The starting design is an 89-residue minibinder set against a surface-adhesin E family protein from Burkholderia.

Target sequence: MKNWVANTIAICVIALTQPALAADWRELTAVRADGVMFQLDYNSISQARGYRKAWLLTSYDEPQPGNAATKFRPYQSLISQDFYDCANRQSTVGKVVFYEKAHAGGQTVGSVDISSPFKKLSEVVPSSTGEGVLETVCSLKRLGNHPAKATM

Starting binder sequence: MHELLSEKFSKLAKKIAEQNPKAEEEAKELISMASSLDLPTGEQAAELKKLGLEKIDKAVSPDVDPKDLQDNIATFAAMAHVFRMAQPQ

Predicted complex (target, then binder):
Amino acid sequence: MKNWVANTIAICVIALTQPALAADWRELTAVRADGVMFQLDYNSISQARGYRKAWLLTSYDEPQPGNAATKFRPYQSLISQDFYDCANRQSTVGKVVFYEKAHAGGQTVGSVDISSPFKKLSEVVPSSTGEGVLETVCSLKRLGNHPAKATM
Amino acid sequence: MHELLSEKFSKLAKKIAEQNPKAEEEAKELISMASSLDLPTGEQAAELKKLGLEKIDKAVSPDVDPKDLQDNIATFAAMAHVFRMAQPQ
Repeated sequence: MKNWVANTIAICVIALTQPALAADWRELTAVRADGVMFQLDYNSISQARGYRKAWLLTSYDEPQPGNAATKFRPYQSLISQDFYDCANRQSTVGKVVFYEKAHAGGQTVGSVDISSPFKKLSEVVPSSTGEGVLETVCSLKRLGNHPAKATM
Repeated sequence: MHELLSEKFSKLAKKIAEQNPKAEEEAKELISMASSLDLPTGEQAAELKKLGLEKIDKAVSPDVDPKDLQDNIATFAAMAHVFRMAQPQ
């Protein structure tokens, strides 16, 4: 199966090296972790086949180590495409893109799609960072770009 | 623990690239450690162990493709992120 390797190159370059297109990164102040800041792209949140998708940005205060032998350089942030089943409080992770600088800054360091090992969503750990993100994503009343407002 | 695992996988990748004869044994031990972390289901832990063993087998080949090695490191860094999201805070 070659999709996860080919997918990595094409998707990561297009989505993340361009100037921001309507991305709306907001800090998740209710989610706390030492040395890490989380932001959610509110414009990326969409409903798909009984679950929600969202891009989460994780920024570290300190660069994370790379590996010179593999040219996987040090990184200071990553974005992940998360999937949430709000009714069952389950989640999983698919695509992950690593960035040289915080806030998805600088060049991409690497990317991977790990959705294959996580075919099924799994229950979030109570009181975890992941539960905090799920609660934020699942509490939103309106999704996507300029959703139609019900009037009348 | 996720910080320790990330460092250990990085050091293992160097040993594999240098064709260190102990790389395979160390890889199997490290994957066993990572797979023993408390995940929501035993099925996910089994799938992570299976994927890790497959990538380690490819990584210890004398003719390992540098792209596959880089993808393995990115995979383990992404797994470390998943473990971090399961931590309390």

The binder lays its fourth helix across the target's strands. Binder Leu69 meets target Thr70, and binder Ile73 and Ala74 meet target Phe72. Farther along, binder Ala77, Ala78, His81 and Val82 rest on a largely nonpolar surface that includes the target's Phe98, Val96, Leu78 and Val93. Binder Met85 settles against target Phe38, Leu56 and Thr129. From the third helix, binder Glu43 forms a salt bridge with target Lys120, and binder Gln44 a hydrogen bond with target Ser122.

All structures and binding changes described here are a computational model's predictions, not observations. Each step alters the binder and is compared with the baseline, the best design up to that point.

## Step 1: Ala13Asp and Leu69Gln

Ala13, in the first helix, has no steady target contact, while Leu69, in the fourth, rests on target Thr70. Replacing both with polar residues is expected to reduce affinity, and the baseline stays. The variant cannot be placed on the target with confidence. Lost nonpolar contact or a poorly accommodated charge could be responsible, but the two changes cannot be separated.

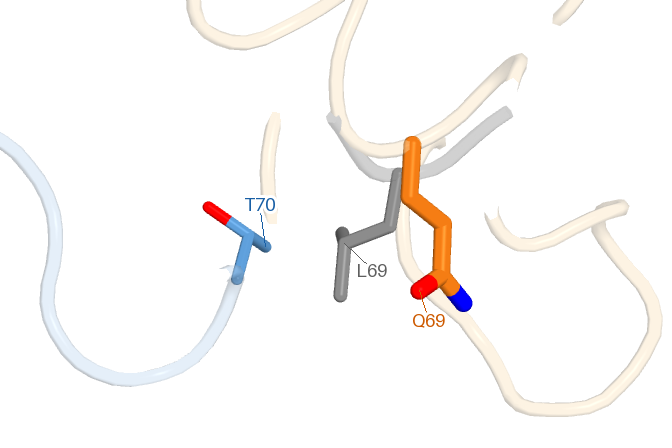
Leu69Gln beside target Thr70, with the old side chain in gray, the new one in orange and the target in blue. In every panel, a dashed line is a polar contact in that particular model; the description keeps to bonds found in a majority of the models.

## Step 2: Pro66Glu

Pro66, early in the fourth helix, makes no lasting contact with the target. The glutamate variant is far superior by the score and becomes the baseline. Glu66 now lies against target Lys71. Its longer reach and negative charge plausibly suit that lysine, although no salt bridge is seen. Removing proline may also relax the local backbone.

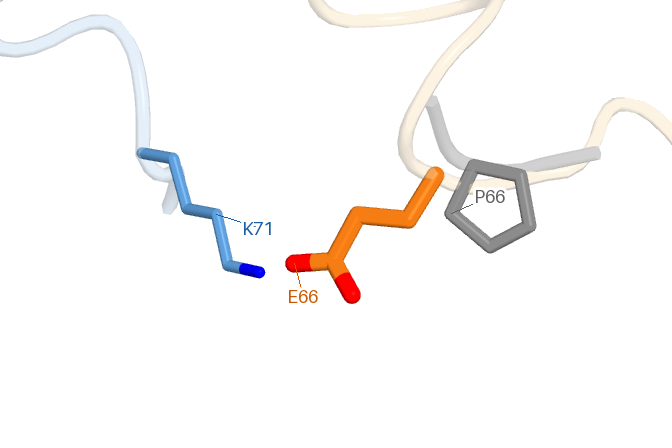
Pro66Glu with target Lys71.

## Step 3: Val82Ala

Val82 sits in the fourth helix against target Val93. Shortened to alanine, it underperforms in silico and is not kept. Ala82 still meets that valine, but binder Gln70 loses a hydrogen bond to the backbone of target Val109. A lone methyl group probably fills this nonpolar site less well than a branched side chain.

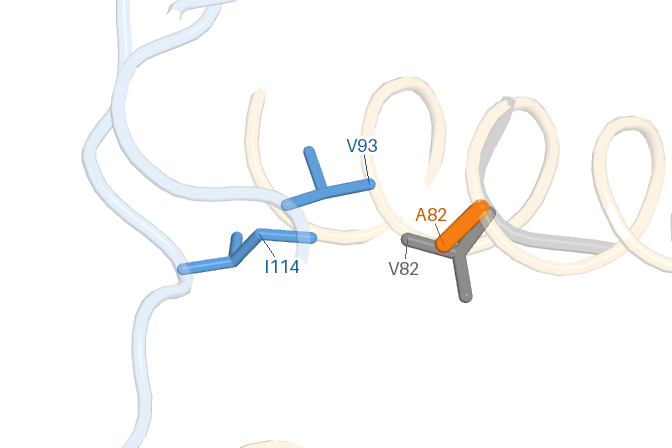
Val82Ala with target Val93 and Ile114.

## Step 4: His81Phe

In the baseline, His81 of the fourth helix touches target Leu78 and hydrogen-bonds to target Ser80. Phenylalanine here is inferior by the score, so histidine stays. The new ring reaches the target's Thr58, Leu78, Ser80 and Val93, but cannot form the hydrogen bond. Binder Lys14 and Gln70 also part from target Pro65 and Lys71, respectively. The site seems to value a polar ring above wider nonpolar contact.

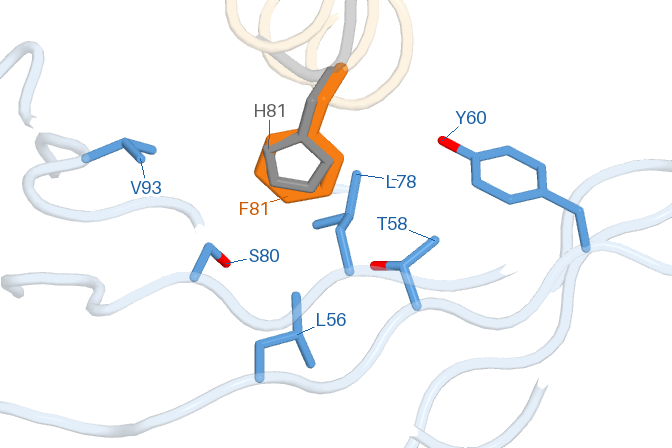
His81Phe among target Leu56, Thr58, Tyr60, Leu78, Ser80 and Val93.

## Step 5: Ala17Asp

Ala17, in the first helix, lies against target Asn67. Aspartate is expected to reduce affinity and is set aside. The contact with the asparagine survives, but binder Lys14 leaves target Pro65, and binder Gln70 leaves target Lys71 and Phe72. A larger, charged group may fit poorly beside this target loop and shift the binder.

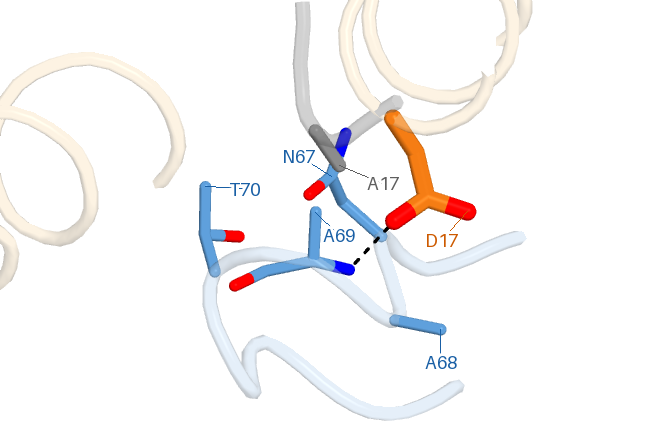
Ala17Asp near target Asn67, Ala68, Ala69 and Thr70, with the old binder laid onto the new pose.

## Step 6: Ser10Leu and Leu51Val

Ser10, in the first helix, touches target Pro65, and Leu51, in the third, touches target Pro117 and Phe118. Together the changes underperform in silico, and neither is kept. Leu10 finds no steady partner, and Val51 retains only the proline. Binder Gln70 trades target Lys71 and Phe72 for Thr70, whose backbone it hydrogen-bonds. Both altered positions lose contact, so either could account for the result.

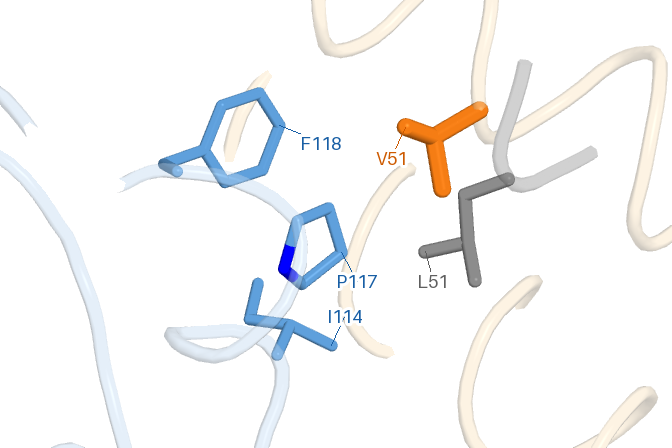
Leu51Val with target Ile114, Pro117 and Phe118.

## Step 7: Ile73Thr and Ala86Tyr

Both positions belong to the fourth helix, where Ile73 leans on target Phe72 and Ala86 grazes target Val125 and Ser128. The double variant is inferior by the score, leaving the baseline in place. Thr73 keeps the phenylalanine contact and hydrogen-bonds to target Thr70, while Tyr86 rests on target Val125. Binder Gln70, however, loses target Lys71 and Phe72. The local gains may come at the expense of the overall fit, with neither change singled out.

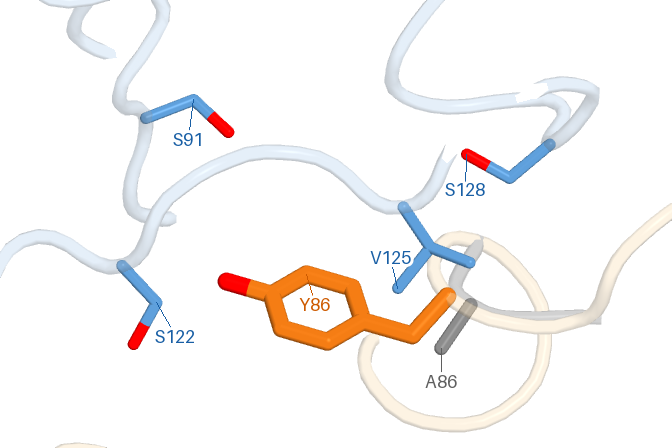
Ala86Tyr with target Ser91, Ser122, Val125 and Ser128.

## Step 8: Leu39Ile

Leu39, in the loop before the third helix, sits against target Val125. The isoleucine variant outperforms the baseline in silico and replaces it. Ile39 only brushes that valine, so the contacts do not explain the gain. Branching closer to the backbone may favor a useful loop shape.

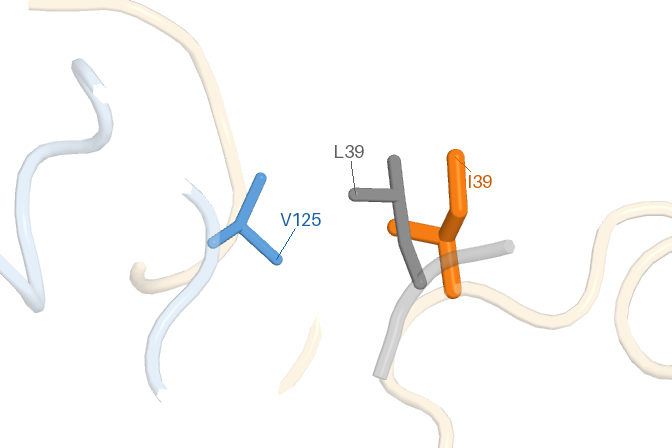
Leu39Ile with target Val125.

## Step 9: Ala86Ser

Ala86, at the end of the fourth helix, is in marginal contact with target Val125 and Ser128. Serine is expected to reduce affinity and is not adopted. It makes the same faint contacts, while binder Gln89 gains a hydrogen bond to the backbone of target Ser128. These contacts offer no clear cause, though serine's lower helix propensity could contribute.

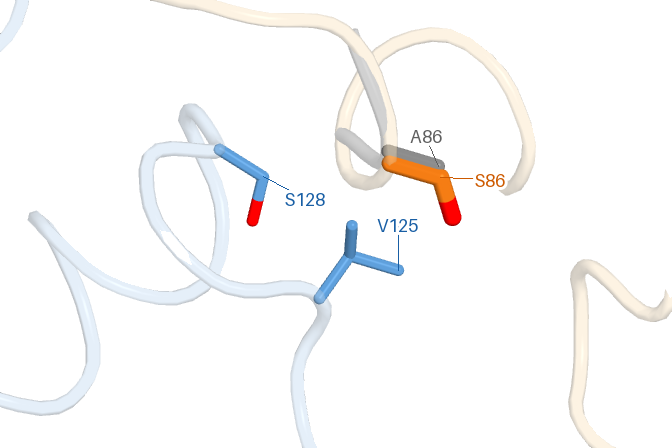
Ala86Ser with target Val125 and Ser128.

## Step 10: Lys49Arg and Ala86Ser

Lys49, in the third helix, has no steady target partner, and Ala86 again skims target Val125 and Ser128. This pair is inferior by the score and is dropped. Neither position gains contact, although binder Glu47 forms a salt bridge with target Lys120 and the hydrogen bond from binder Gln89 reappears. Arginine evidently does not make up for the serine, which is unfavorable alone.

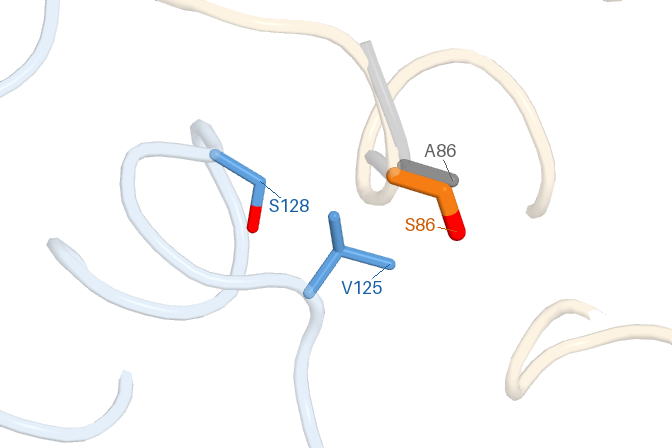
Ala86Ser, here in the double variant, with target Val125 and Ser128.

## Step 11: Ile73Ser

Ile73 presents a branched hydrocarbon to target Phe72. With serine in its place, the design underperforms in silico, and the baseline holds. Ser73 still touches the ring and hydrogen-bonds to target Thr70. Elsewhere, binder Ala17 loses a backbone hydrogen bond with target Asn67, and binder Gln70 leaves target Phe72. In this sequence, the new bond may not repay the loss of nonpolar bulk and helix stability.

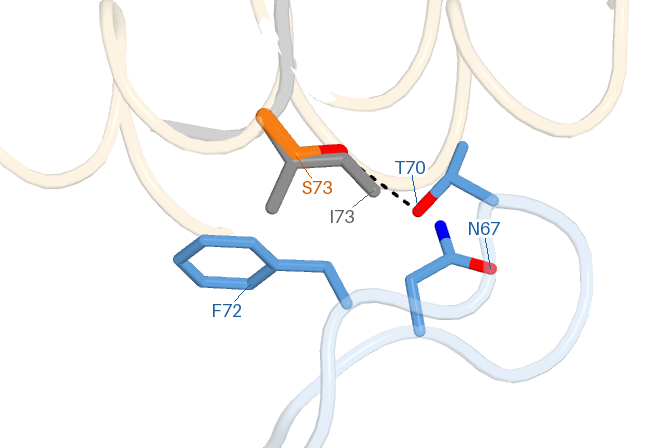
Ile73Ser with target Asn67, Thr70 and Phe72.

## Step 12: Gly52Ala and Thr75Val

Gly52, in the third helix, makes no steady target contact, and Thr75, in the fourth, just reaches target Val112. The combination is expected to reduce affinity sharply and is discarded. Contacts at both positions are unchanged, but binder Lys14 and Ala17 lose their links to target Pro65 and Asn67. Disturbed packing within the binder is one possible cause, and it cannot be assigned to either change.

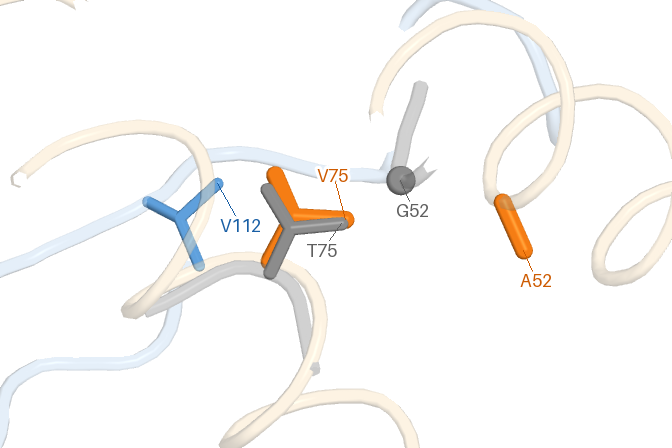
Thr75Val and Gly52Ala with target Val112.

## Step 13: Ala78Lys

Ala78, midway along the fourth helix, faces target Val96. The lysine variant is far inferior by the score, so alanine remains. No reliable binding arrangement emerges. A long, charged side chain probably finds neither room nor a polar partner where the helix lies close to nonpolar strands.

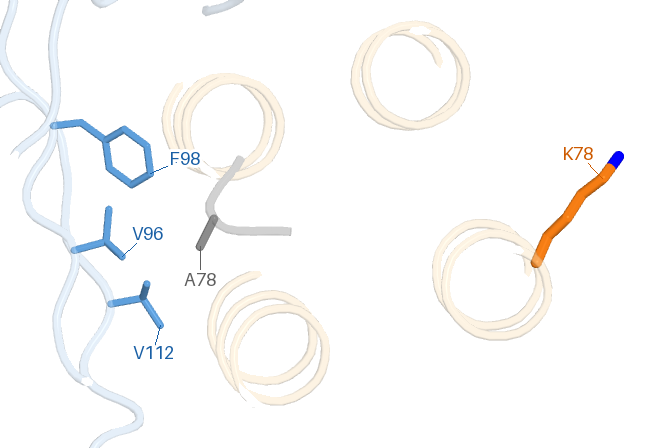
Ala78Lys with target Val96, Phe98 and Val112, the variant laid onto the earlier design's pose.

## Step 14: Glu18Lys and Lys67Glu

Glu18, in the first helix, lightly touches target Asn67, while Lys67, in the fourth, has no steady target contact. Reversing both charges underperforms in silico and is not carried forward. Lys18 grazes target Pro65, and Glu67 remains unpartnered. Binder Glu66 moves from target Lys71 to Thr70, a loss that may outweigh a regained hydrogen bond between binder His81 and target Ser80. Which reversal matters is unresolved.

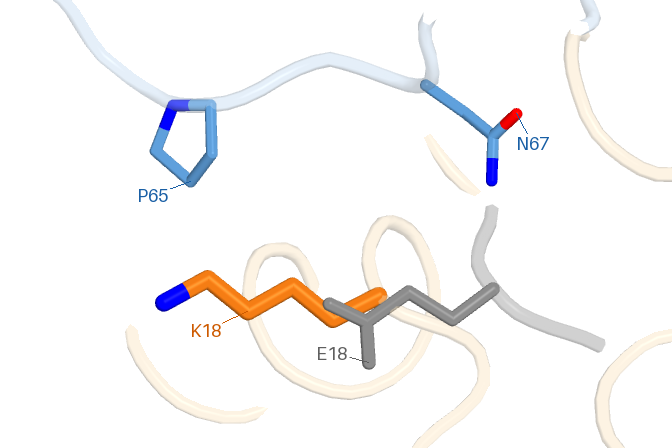
Glu18Lys with target Pro65 and Asn67.

## Step 15: Pro88Thr

Pro88, in the binder's tail, hovers at the edge of target Ser127, Ser128 and Thr129. Threonine is expected to reduce affinity greatly, and proline is retained. Thr88 settles against target Ser127, while binder Gln70 loses target Phe72. So modest a shift hardly explains the size of the effect. Proline's rigidity may help hold the tail in position.

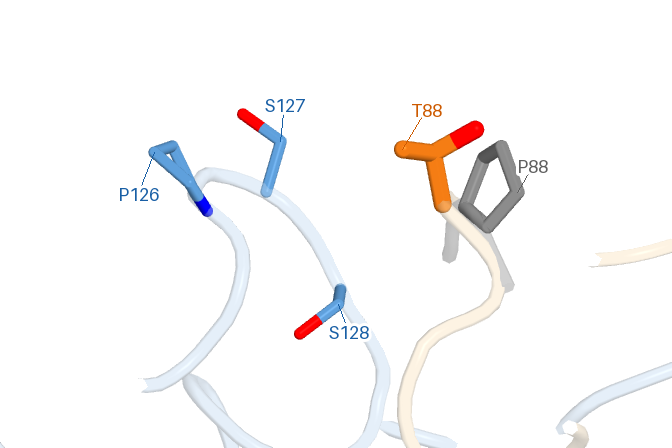
Pro88Thr with target Pro126, Ser127 and Ser128.

## Step 16: Asn72Leu and Ile73Ser

These are neighbors in the fourth helix: Asn72 has no steady target contact, and Ile73 rests on target Phe72. The pair is superior by the score and becomes the baseline. Leu72 makes no steady target contact either, while Ser73 again touches the phenylalanine and hydrogen-bonds to target Thr70. The first helix shifts, with binder Ser10 taking over from Ala17 in a backbone hydrogen bond with target Asn67, and binder Lys14 and Ala17 meeting target Ala69.

Since Ile73Ser alone underperforms against the same baseline, Asn72Leu makes the difference in this pairing, perhaps by stabilizing the helix or its packing. Leucine is never tried alone, so whether serine helps is unknown.

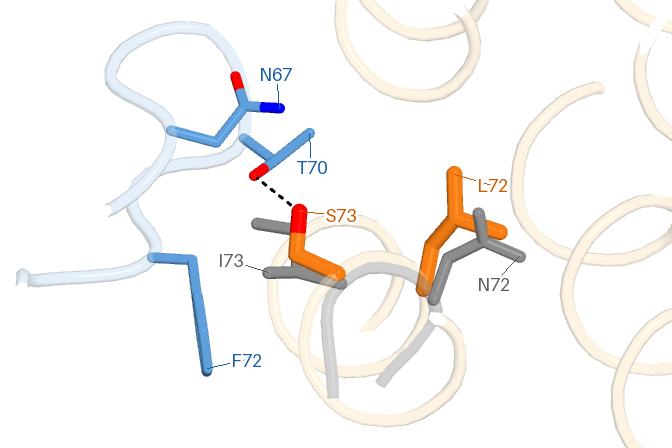
Ile73Ser and Asn72Leu with target Asn67, Thr70 and Phe72.

## What the target favors

The best design carries Leu39Ile, Pro66Glu, Asn72Leu and Ile73Ser. It is far superior to the start by the score, and its interface is predicted with confidence.

Final binder sequence: MHELLSEKFSKLAKKIAEQNPKAEEEAKELISMASSLDIPTGEQAAELKKLGLEKIDKAVSPDVDEKDLQDLSATFAAMAHVFRMAQPQ

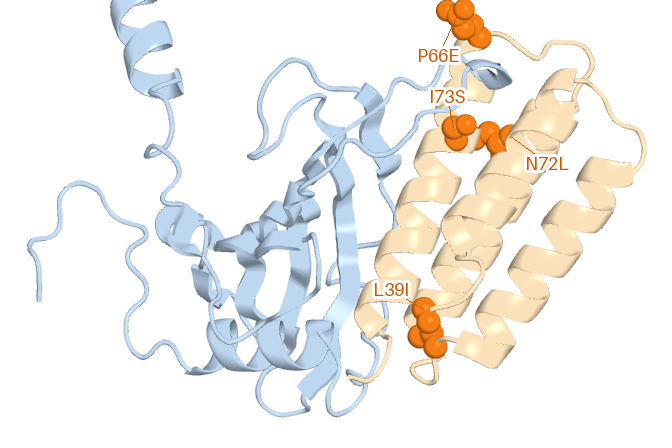
The final complex, with the target in pale blue, the binder in pale orange and the side chains that differ from the start as orange spheres.

The predictions favor a fourth helix that lies close against the target's strands. That means small alanine at binder position 78 over target Val96, branched valine at 82 against target Val93, and polar histidine at 81 by target Leu78 and Ser80. Binder Ala74, Ala77 and Met85 also carry the interface, as do Glu43 and Gln44 in the third helix, though none is varied.

Toward the start of the fourth helix, glutamate at binder position 66 beside target Lys71 gives the largest predicted gain. Binder Leu69 stays against target Thr70, and serine at 73 is favored only in company with leucine at 72. Around the rim, the binder's preferred residues are alanine at 17 and 86, isoleucine at 39 and proline at 88.

The predictions argue against charged side chains at binder positions 17 and 78, a smaller residue at 82, a purely nonpolar ring at 81, and the pairing of Gly52Ala with Thr75Val. They also caution against adding contacts for their own sake, since several variants gain a hydrogen bond or salt bridge and still fall behind.